# Mutations in a minibinder against a MarR family regulator

The starting design is a 63-residue minibinder that lays two helices against a MarR family transcriptional regulator from Lactobacillaceae. All structures and effects on binding described here are predicted by computation, and none is measured in an experiment.

Target: MKNSLGVAIKKANNALARDTAHFAKQLGLTEMQASTINYIADHENSQDVFQRDLEHEFNIRKATASSLVTAMVAKDLLIRVPATKDARYKRLLLTPKARPLAAQIEAFFITSEQRMQRLLASNFQPTYHGLQQLSQTFTDQPTSSPSKKGLKANDN

Starting design: SREEEKQRLKAIAKKLREQESEARMKLKKAKKSGDKEEAKKLKELIKILLSKIAIVFDAIAAL

Co-folded model of the target and the binder:
Amino acid sequence: MKNSLGVAIKKANNALARDTAHFAKQLGLTEMQASTINYIADHENSQDVFQRDLEHEFNIRKATASSLVTAMVAKDLLIRVPATKDARYKRLLLTPKARPLAAQIEAFFITSEQRMQRLLASNFQPTYHGLQQLSQTFTDQPTSSPSKKGLKANDN
Amino acid sequence: SREEEKQRLKAIAKKLREQESEARMKLKKAKKSGDKEEAKKLKELIKILLSKIAIVFDAIAAL
């Protein structure tokens, strides 16, 4: 196909990921480490954050999340402490070393979002809505999965 | 002694975690009542408490 929306989405995602990775490297972090700091900073006021929350947020396997947390603990970015409600479980807290990094990471994402909204201008809302629709639809109804509607749609 | 210092730090951590739990409860109530100024103050307090808790547990780990 001459114009492929799927290719365009992948290229845009890769470009944004490289932009975030470039920023994170300036802080001595991987992209995933920066994203984890941001997530914990955003949620820890309201709830305990556990490793399983990272698994769900980033859609990564338990072993991958464990390696990520272990590496961040080794870098003094995170510390495991007793959970608020049940001391048998360990929650994740940002260390003092990670706090100024969290502020810089938040500022980066705010600036990045503002840039994208300015760049897209009047196209921002249609683009955002379209991306949300694609994300939800492909999650709920994969093309390769059996579907009552898919069987009729393929008469062409 | 090393053990005495560890127990002192654990007592401090316990008090900080109690303060954190109380502040989170108040924050939940402030959000429910729509008190934005109180919620903002409590979020900042919780951030400070979490920083102190991390410092204390890091100090315990270093012993």
């Amino acid at each position: 196909m001459k114009n492929s929306l799927g290719v365009a989405i992948k290229k845009a995602n890769n470009a944004l990921a490289r932009d975030t990775a470039h920023f994170a490297k300036q802080l001595g972090l991987t992209e995933m480490q920066a994203s984890t700091i941001n997530y914990i900073a955003d949620h820890e006021n309201s709830q305990d954050v556990f490793q399983r929350d990272l698994e769900h947020e980033f859609n990564i396997r338990k072993a991958t999340a464990s390696s990520l947390v272990t590496a961040m603990v080794a870098k003094d970015l995170l510390i495991r402490v007793p959970a608020t409600k049940d001391a048998r479980y360990k929650r994740l807290l940002l260390t003092p070393k990670a706090r100024p990094l969290a502020a810089q990471i938040e500022a980066f994402f705010i600036t990045s979002e503002q840039r994208m909204q300015r760049l897209l201008a009047s196209n921002f809302q249609p683009t955002y809505h379209g991306l949300q629709q694609l994300s939800q639809t492909f999650t709920d109804q994969p093309t390769s999965s059996p579907s009552k509607k898919g069987l009729k749609a393929n008469d062409n | 002694s090393r053990e005495e210092e560890k127990q002192r730090l654990k007592a401090i951590a316990k008090k900080l975690r109690e303060q954190e739990s109380e502040a989170r409860m108040k924050l939940k109530k402030a959000k429910k009542s729509g008190d934005k100024e109180e919620a903002k103050k409590l979020k900042e307090l919780i951030k400070i408490l979490l920083s102190k808790i991390a410092i204390v547990f890091d100090a315990i780990a270093a012993l």

The binder's first helix makes mostly polar contacts. Its E20 forms a salt bridge with target R91, and its R24 forms one with target D48, although each also lies near a target residue of its own charge. Binder R17 hydrogen bonds to the backbone of target A83, and binder K31 to target S46.

The second helix presents a more hydrophobic face, with I46, L50, I53, I55 and F57 resting against target N45, E44, L93, P96 and the V81–P82 pair, respectively. Binder S51 hydrogen bonds to target R99, and binder D58 sits near target D76. Mutations always refer to the binder, and each trial builds on the best design so far.

## Trial 1: L50V and I53K

With L50V and I53K together, the design ranks far worse than the start. The original leucine lies against target E44 and the isoleucine against target L93, whereas the variant cannot be placed on the target with confidence. Valine shortens one side chain, and lysine brings a charge to a hydrophobic contact. Either could be responsible, and neither is kept.

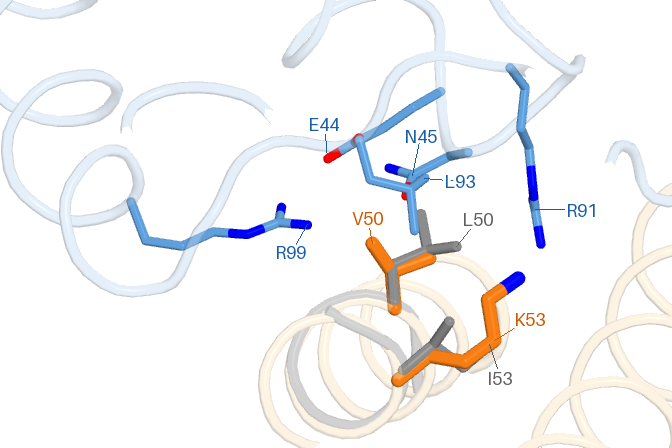
L50V and I53K laid onto the earlier pose near target E44, L93 and R99, with old side chains in gray, new ones in orange and target residues in blue. Dashes in these pictures mark polar contacts in a single prediction; only those that persist from model to model count as bonds in the text.

## Trial 2: A54S

A54S sharply reduces predicted binding and is dropped. The alanine, in the second helix, makes only glancing contact with target I79 and the stretch from L93 to P96, yet serine leaves the model without a reliable binding position. One possible reason is that this close, largely nonpolar setting offers a hydroxyl no partner to replace the water it loses.

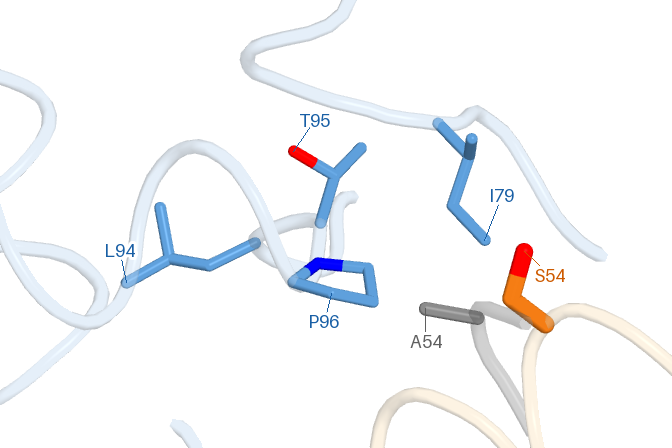
A54S beside target I79, L94, T95 and P96.

## Trial 3: F57Y

F57Y improves predicted binding and becomes the best design so far. Tyrosine covers target V81 and P82, as phenylalanine does, and no hydrogen bond appears for its hydroxyl. Elsewhere, binder R24 gains contact with target S46, while binder R17 loses its bond to the backbone of target A83 and moves away from the positive charge of target R91. The benefit may come from this resettling, but the contacts give no clear cause.

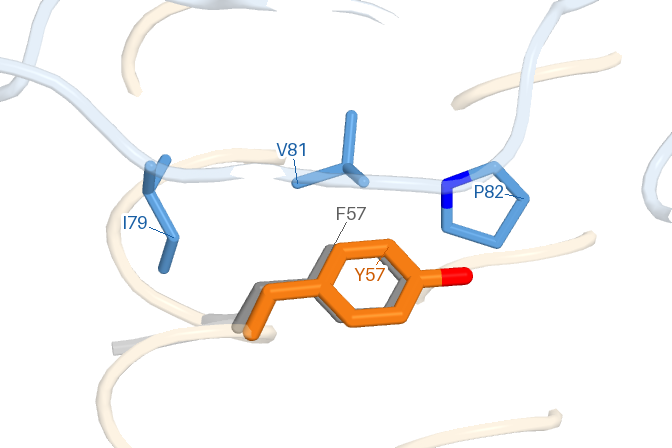
F57Y with target I79, V81 and P82.

## Trial 4: D58K

The charge reversal D58K ranks better and is carried forward with Y57. Aspartate places a negative charge near target D76, whereas lysine forms a salt bridge with it and also lies along target I79. Binder L27 gains contact with target N45 as well. Relief of the repulsion is a likely contributor, and lysine suits the site because it combines a positive tip with a nonpolar stem.

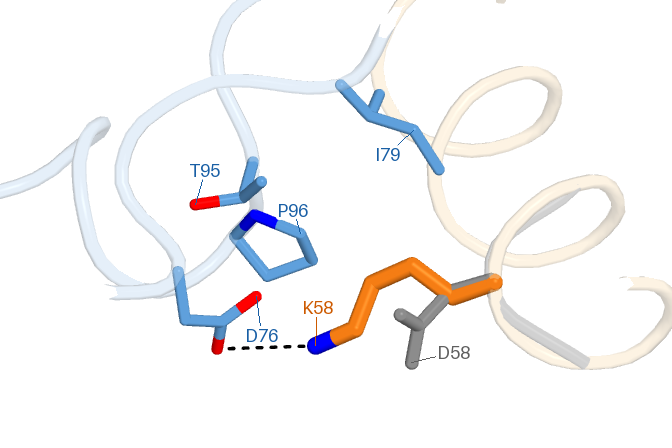
D58K among target D76, I79, T95 and P96.

## Trial 5: K43M

Predicted binding is reduced by K43M, so lysine stays. In the best design so far, this second-helix lysine rests against target N45, which methionine only grazes. Binder R24 and K31 also lose their contacts with target S46, and binder L27 parts from target N45. The change therefore seems to disturb how the neighbouring helix meets this part of the target.

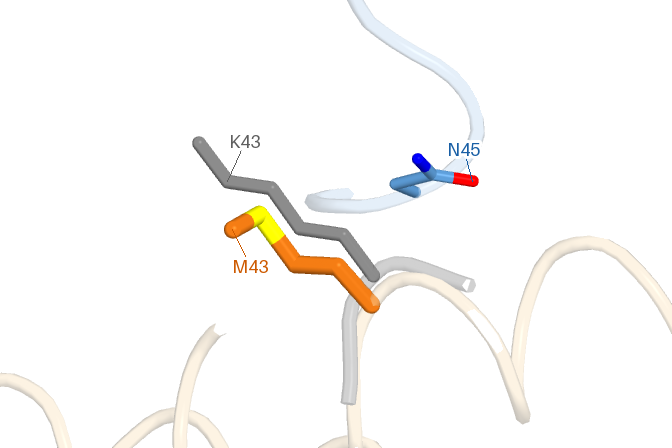
K43M next to target N45.

## Trial 6: K43E

K43E ranks worse than the best design so far and is set aside. Glutamate retains little of the lysine's contact with target N45. Binder R24 shifts toward that asparagine, touching it and bonding to its backbone, but gives up its contacts with target S46 and Q47. The new hydrogen bond apparently does not make up for the losses.

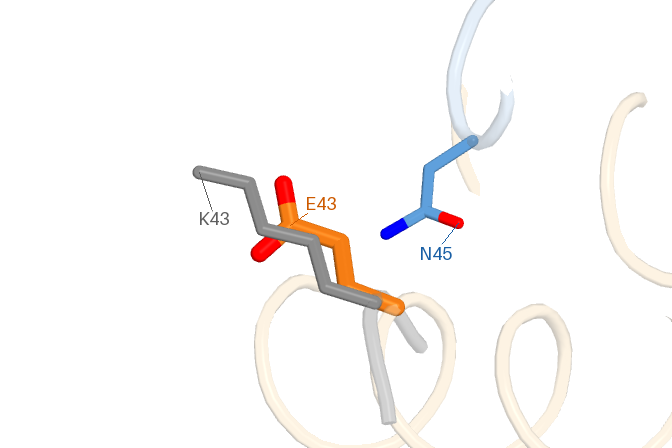
K43E next to target N45.

## Trial 7: Y57M

Y57M causes a large reduction in predicted binding, and tyrosine is retained. The ring covers target V81 and P82, but methionine finds no lasting contact and the binder adopts another pose. A flat, rigid ring probably fits this valine and proline surface in a way that a flexible hydrophobic chain cannot.

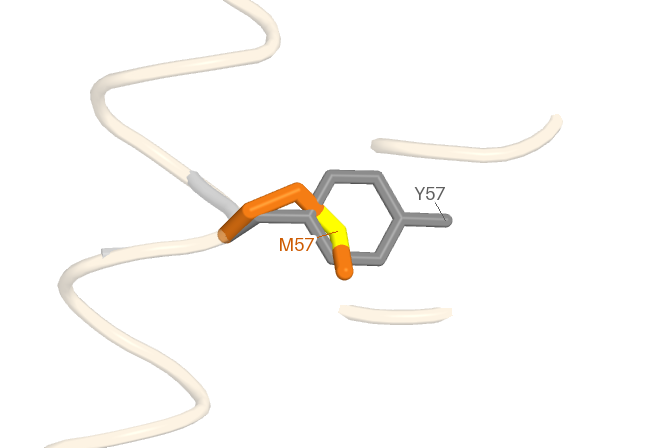
Y57M, with the old binder laid onto the new pose and no target residue near enough to draw.

## Trial 8: R17M and K58S

Combining R17M with K58S leaves predicted binding essentially unchanged, and the pair is not adopted. Arginine and methionine at position 17 both skim target P82, A83 and R91. Serine at 58 gives up the salt bridge to target D76 and most of the contact with target I79. This suggests that removing aspartate in trial 4 may matter more than making the bridge, although a gain from R17M could be masking a loss from K58S.

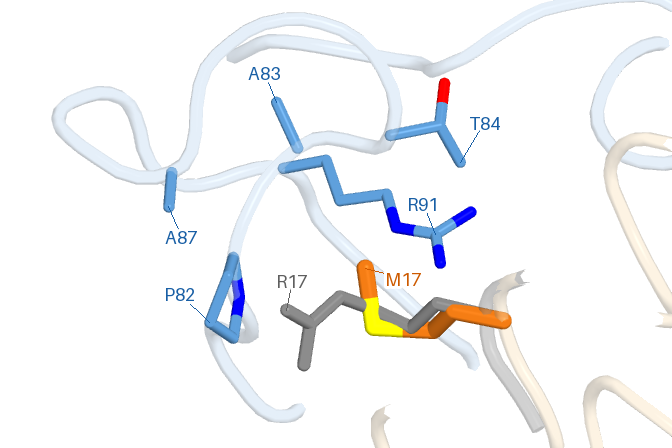
R17M near target P82, A83, T84, A87 and R91.

## Trial 9: K43T

The K43T variant ranks worse, leaving lysine in place. Threonine makes only faint contact with target N45. Binder R24 again moves onto that residue, this time losing its contact with target S46, its bond to the backbone of target Q47 and its salt bridge with target D48. Hydrophobic, acidic and small polar replacements all loosen the contact with N45, so lysine's combination of reach and positive charge may help to seat this region.

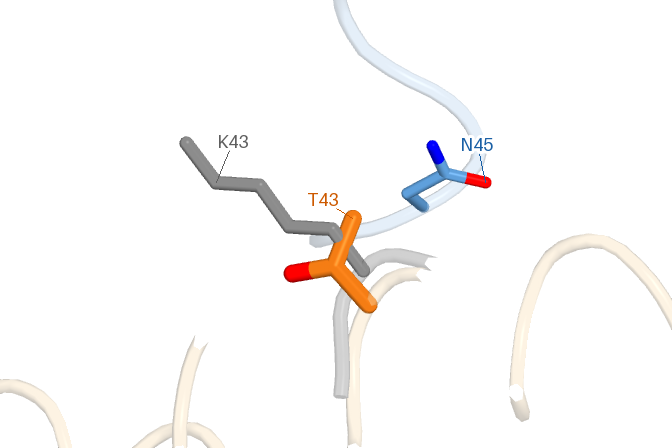
K43T next to target N45.

## Trial 10: I53M

I53M reduces predicted binding and is not kept. Both side chains lie against target L93, but the hydrogen bond from binder K31 to target S46 disappears. The branched, less flexible isoleucine may hold the helix in position more precisely, though the local contacts do not explain the difference.

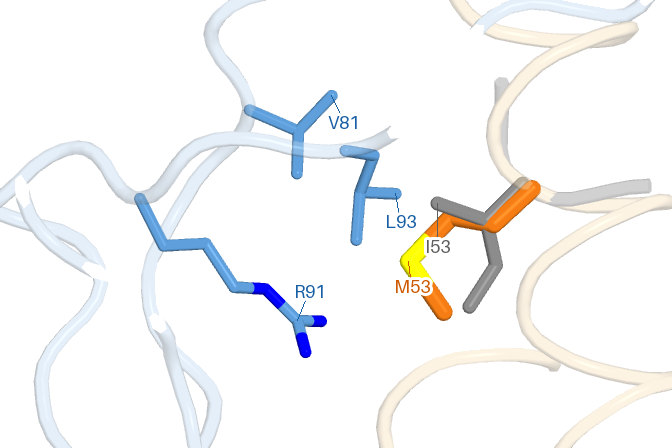
I53M with target V81, R91 and L93.

## Trial 11: E20S and Y57L

When E20S is paired with Y57L, the design ranks far worse and is discarded. The glutamate's salt bridge to target R91 and the tyrosine's contact with target V81 and P82 are both lost. The binder sits differently, and neither new residue engages the target consistently. The result resembles Y57M and fits a need for a ring at 57, but the share due to E20S is unknown.

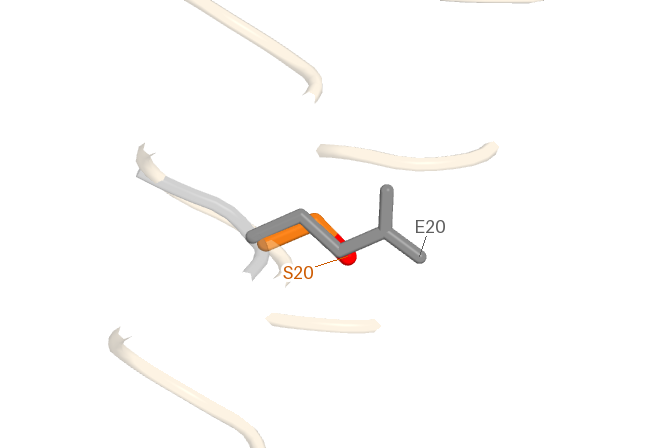
E20S, with the old binder laid onto the new pose and no target residue within drawing range.

## Trial 12: L50E

Predicted binding is reduced with L50E, so leucine remains. In the best design so far, it touches both target E44 and L93, while glutamate holds no stable contact. Binder E20 no longer sits near the negative charge of target D48, but this does not rescue the variant. A carboxylate is probably ill suited to a position between an acidic and a hydrophobic residue.

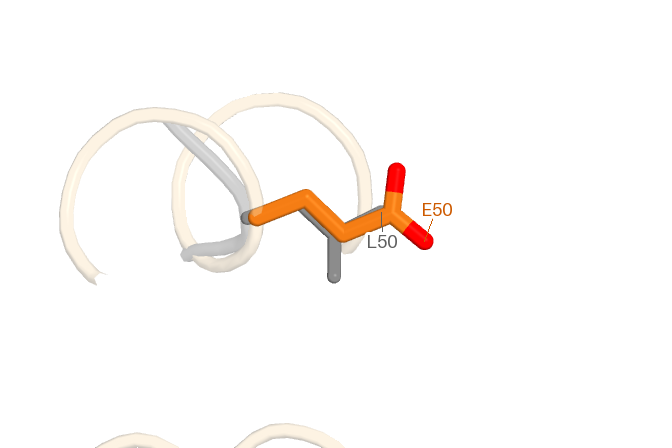
L50E, with the old binder laid onto the new pose and no target residue close enough to show.

## Trial 13: R17K and A61Y

R17K and A61Y together improve predicted binding, and both join the best design so far. At position 17, light contacts with target P82, A83, A87 and R91 shrink to a light contact with A83. At 61, alanine has no persistent partner, whereas tyrosine lies against target I79 and hydrogen bonds to the backbone of target R80. Extending the interface along this target strand is a plausible source of the gain, but the trial does not separate the two mutations.

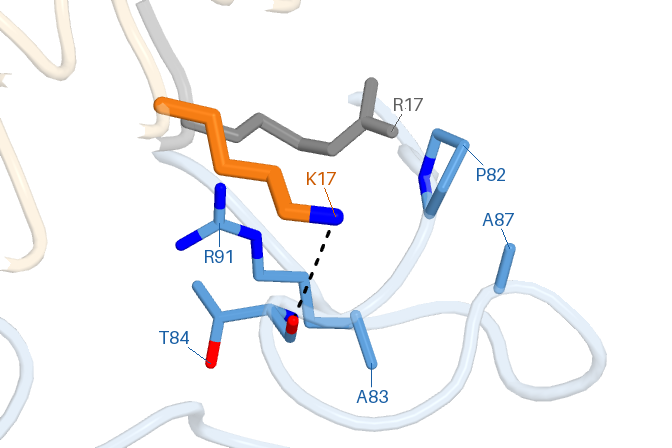
R17K near target P82, A83, T84, A87 and R91.

## Trial 14: I46H

I46H ranks about level with the best design so far, which keeps its isoleucine. Histidine preserves the contact with target N45 and adds a hydrogen bond to it, while binder K31 loses its bond to target S46. These changes may offset each other, and the position appears to accept either a polar or a nonpolar side chain.

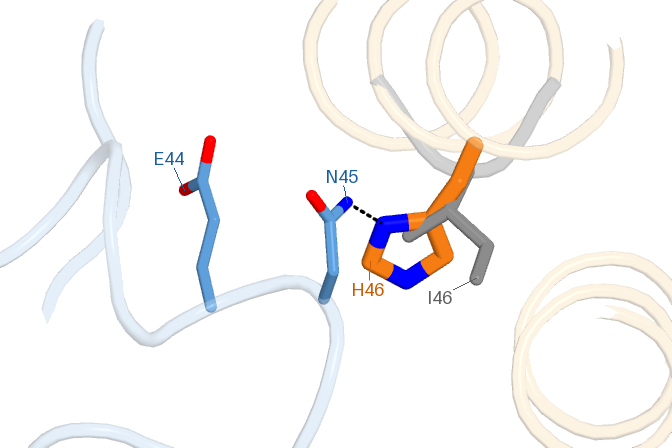
I46H beside target E44 and N45.

## Trial 15: Y61W

With Y61W, predicted binding is about the same, and tyrosine stays. Tryptophan reproduces both the contact with target I79 and the hydrogen bond to the backbone of target R80. Each residue offers an aromatic face and a hydrogen bond donor, which probably explains their similar ranking.

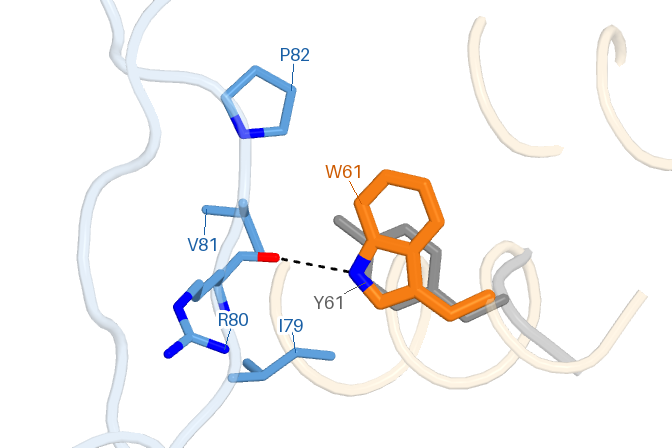
Y61W along target I79, R80, V81 and P82.

## Trial 16: I55S

I55S makes no appreciable difference to predicted binding and is not carried forward. Serine loses most of the isoleucine's contact with target P96, and binder S51 loses its hydrogen bond to target R99. Binder A54, however, settles against target L93. Either this compensates, or the lost contacts contribute little.

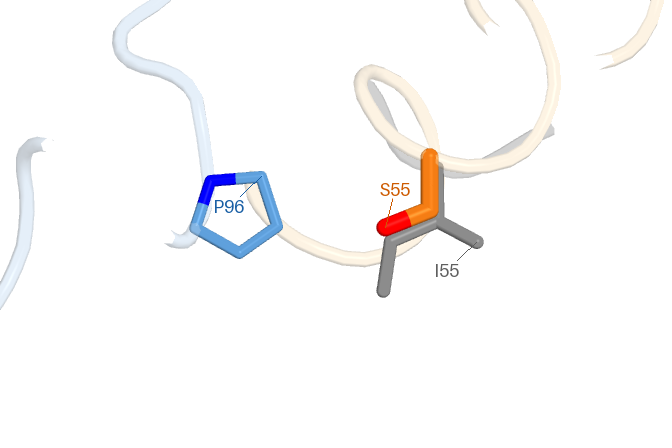
I55S beside target P96.

## The resulting design and what the target favors

The best design overall comes from trial 13 and carries R17K, F57Y, D58K and A61Y. It ranks far better than the start, and its interface is predicted with confidence.

Final design: SREEEKQRLKAIAKKLKEQESEARMKLKKAKKSGDKEEAKKLKELIKILLSKIAIVYKAIYAL

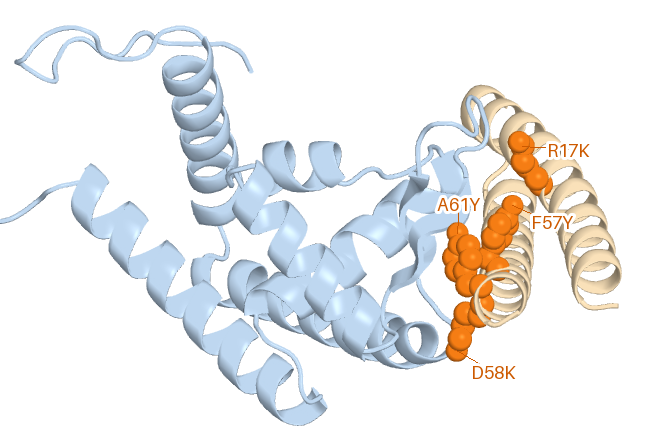
The whole final complex, with the target in pale blue, the binder in pale orange and side chains that differ from the start as orange spheres.

The predictions favor a second helix with a closely fitted, mostly hydrophobic face: leucine at 50 by target E44 and L93, isoleucine at 53 against target L93, alanine at 54, and an aromatic ring at 57, preferably tyrosine, over target V81 and P82. They favor lysine at 43 against target N45, and lysine over aspartate at 58 near target D76, although the salt bridge there may be dispensable. At 61, tyrosine and tryptophan serve about equally against target I79 and the R80 backbone.

On the first helix, E20 and R24 retain their salt bridges to target R91 and D48, though neither is tested alone. Binder positions 46 and 55 appear tolerant, and 17 may be too. The choices to avoid, according to the predictions, are an acid at 50 or 58, methionine at 53, replacing the lysine at 43 and, above all, serine at 54 or loss of the ring at 57.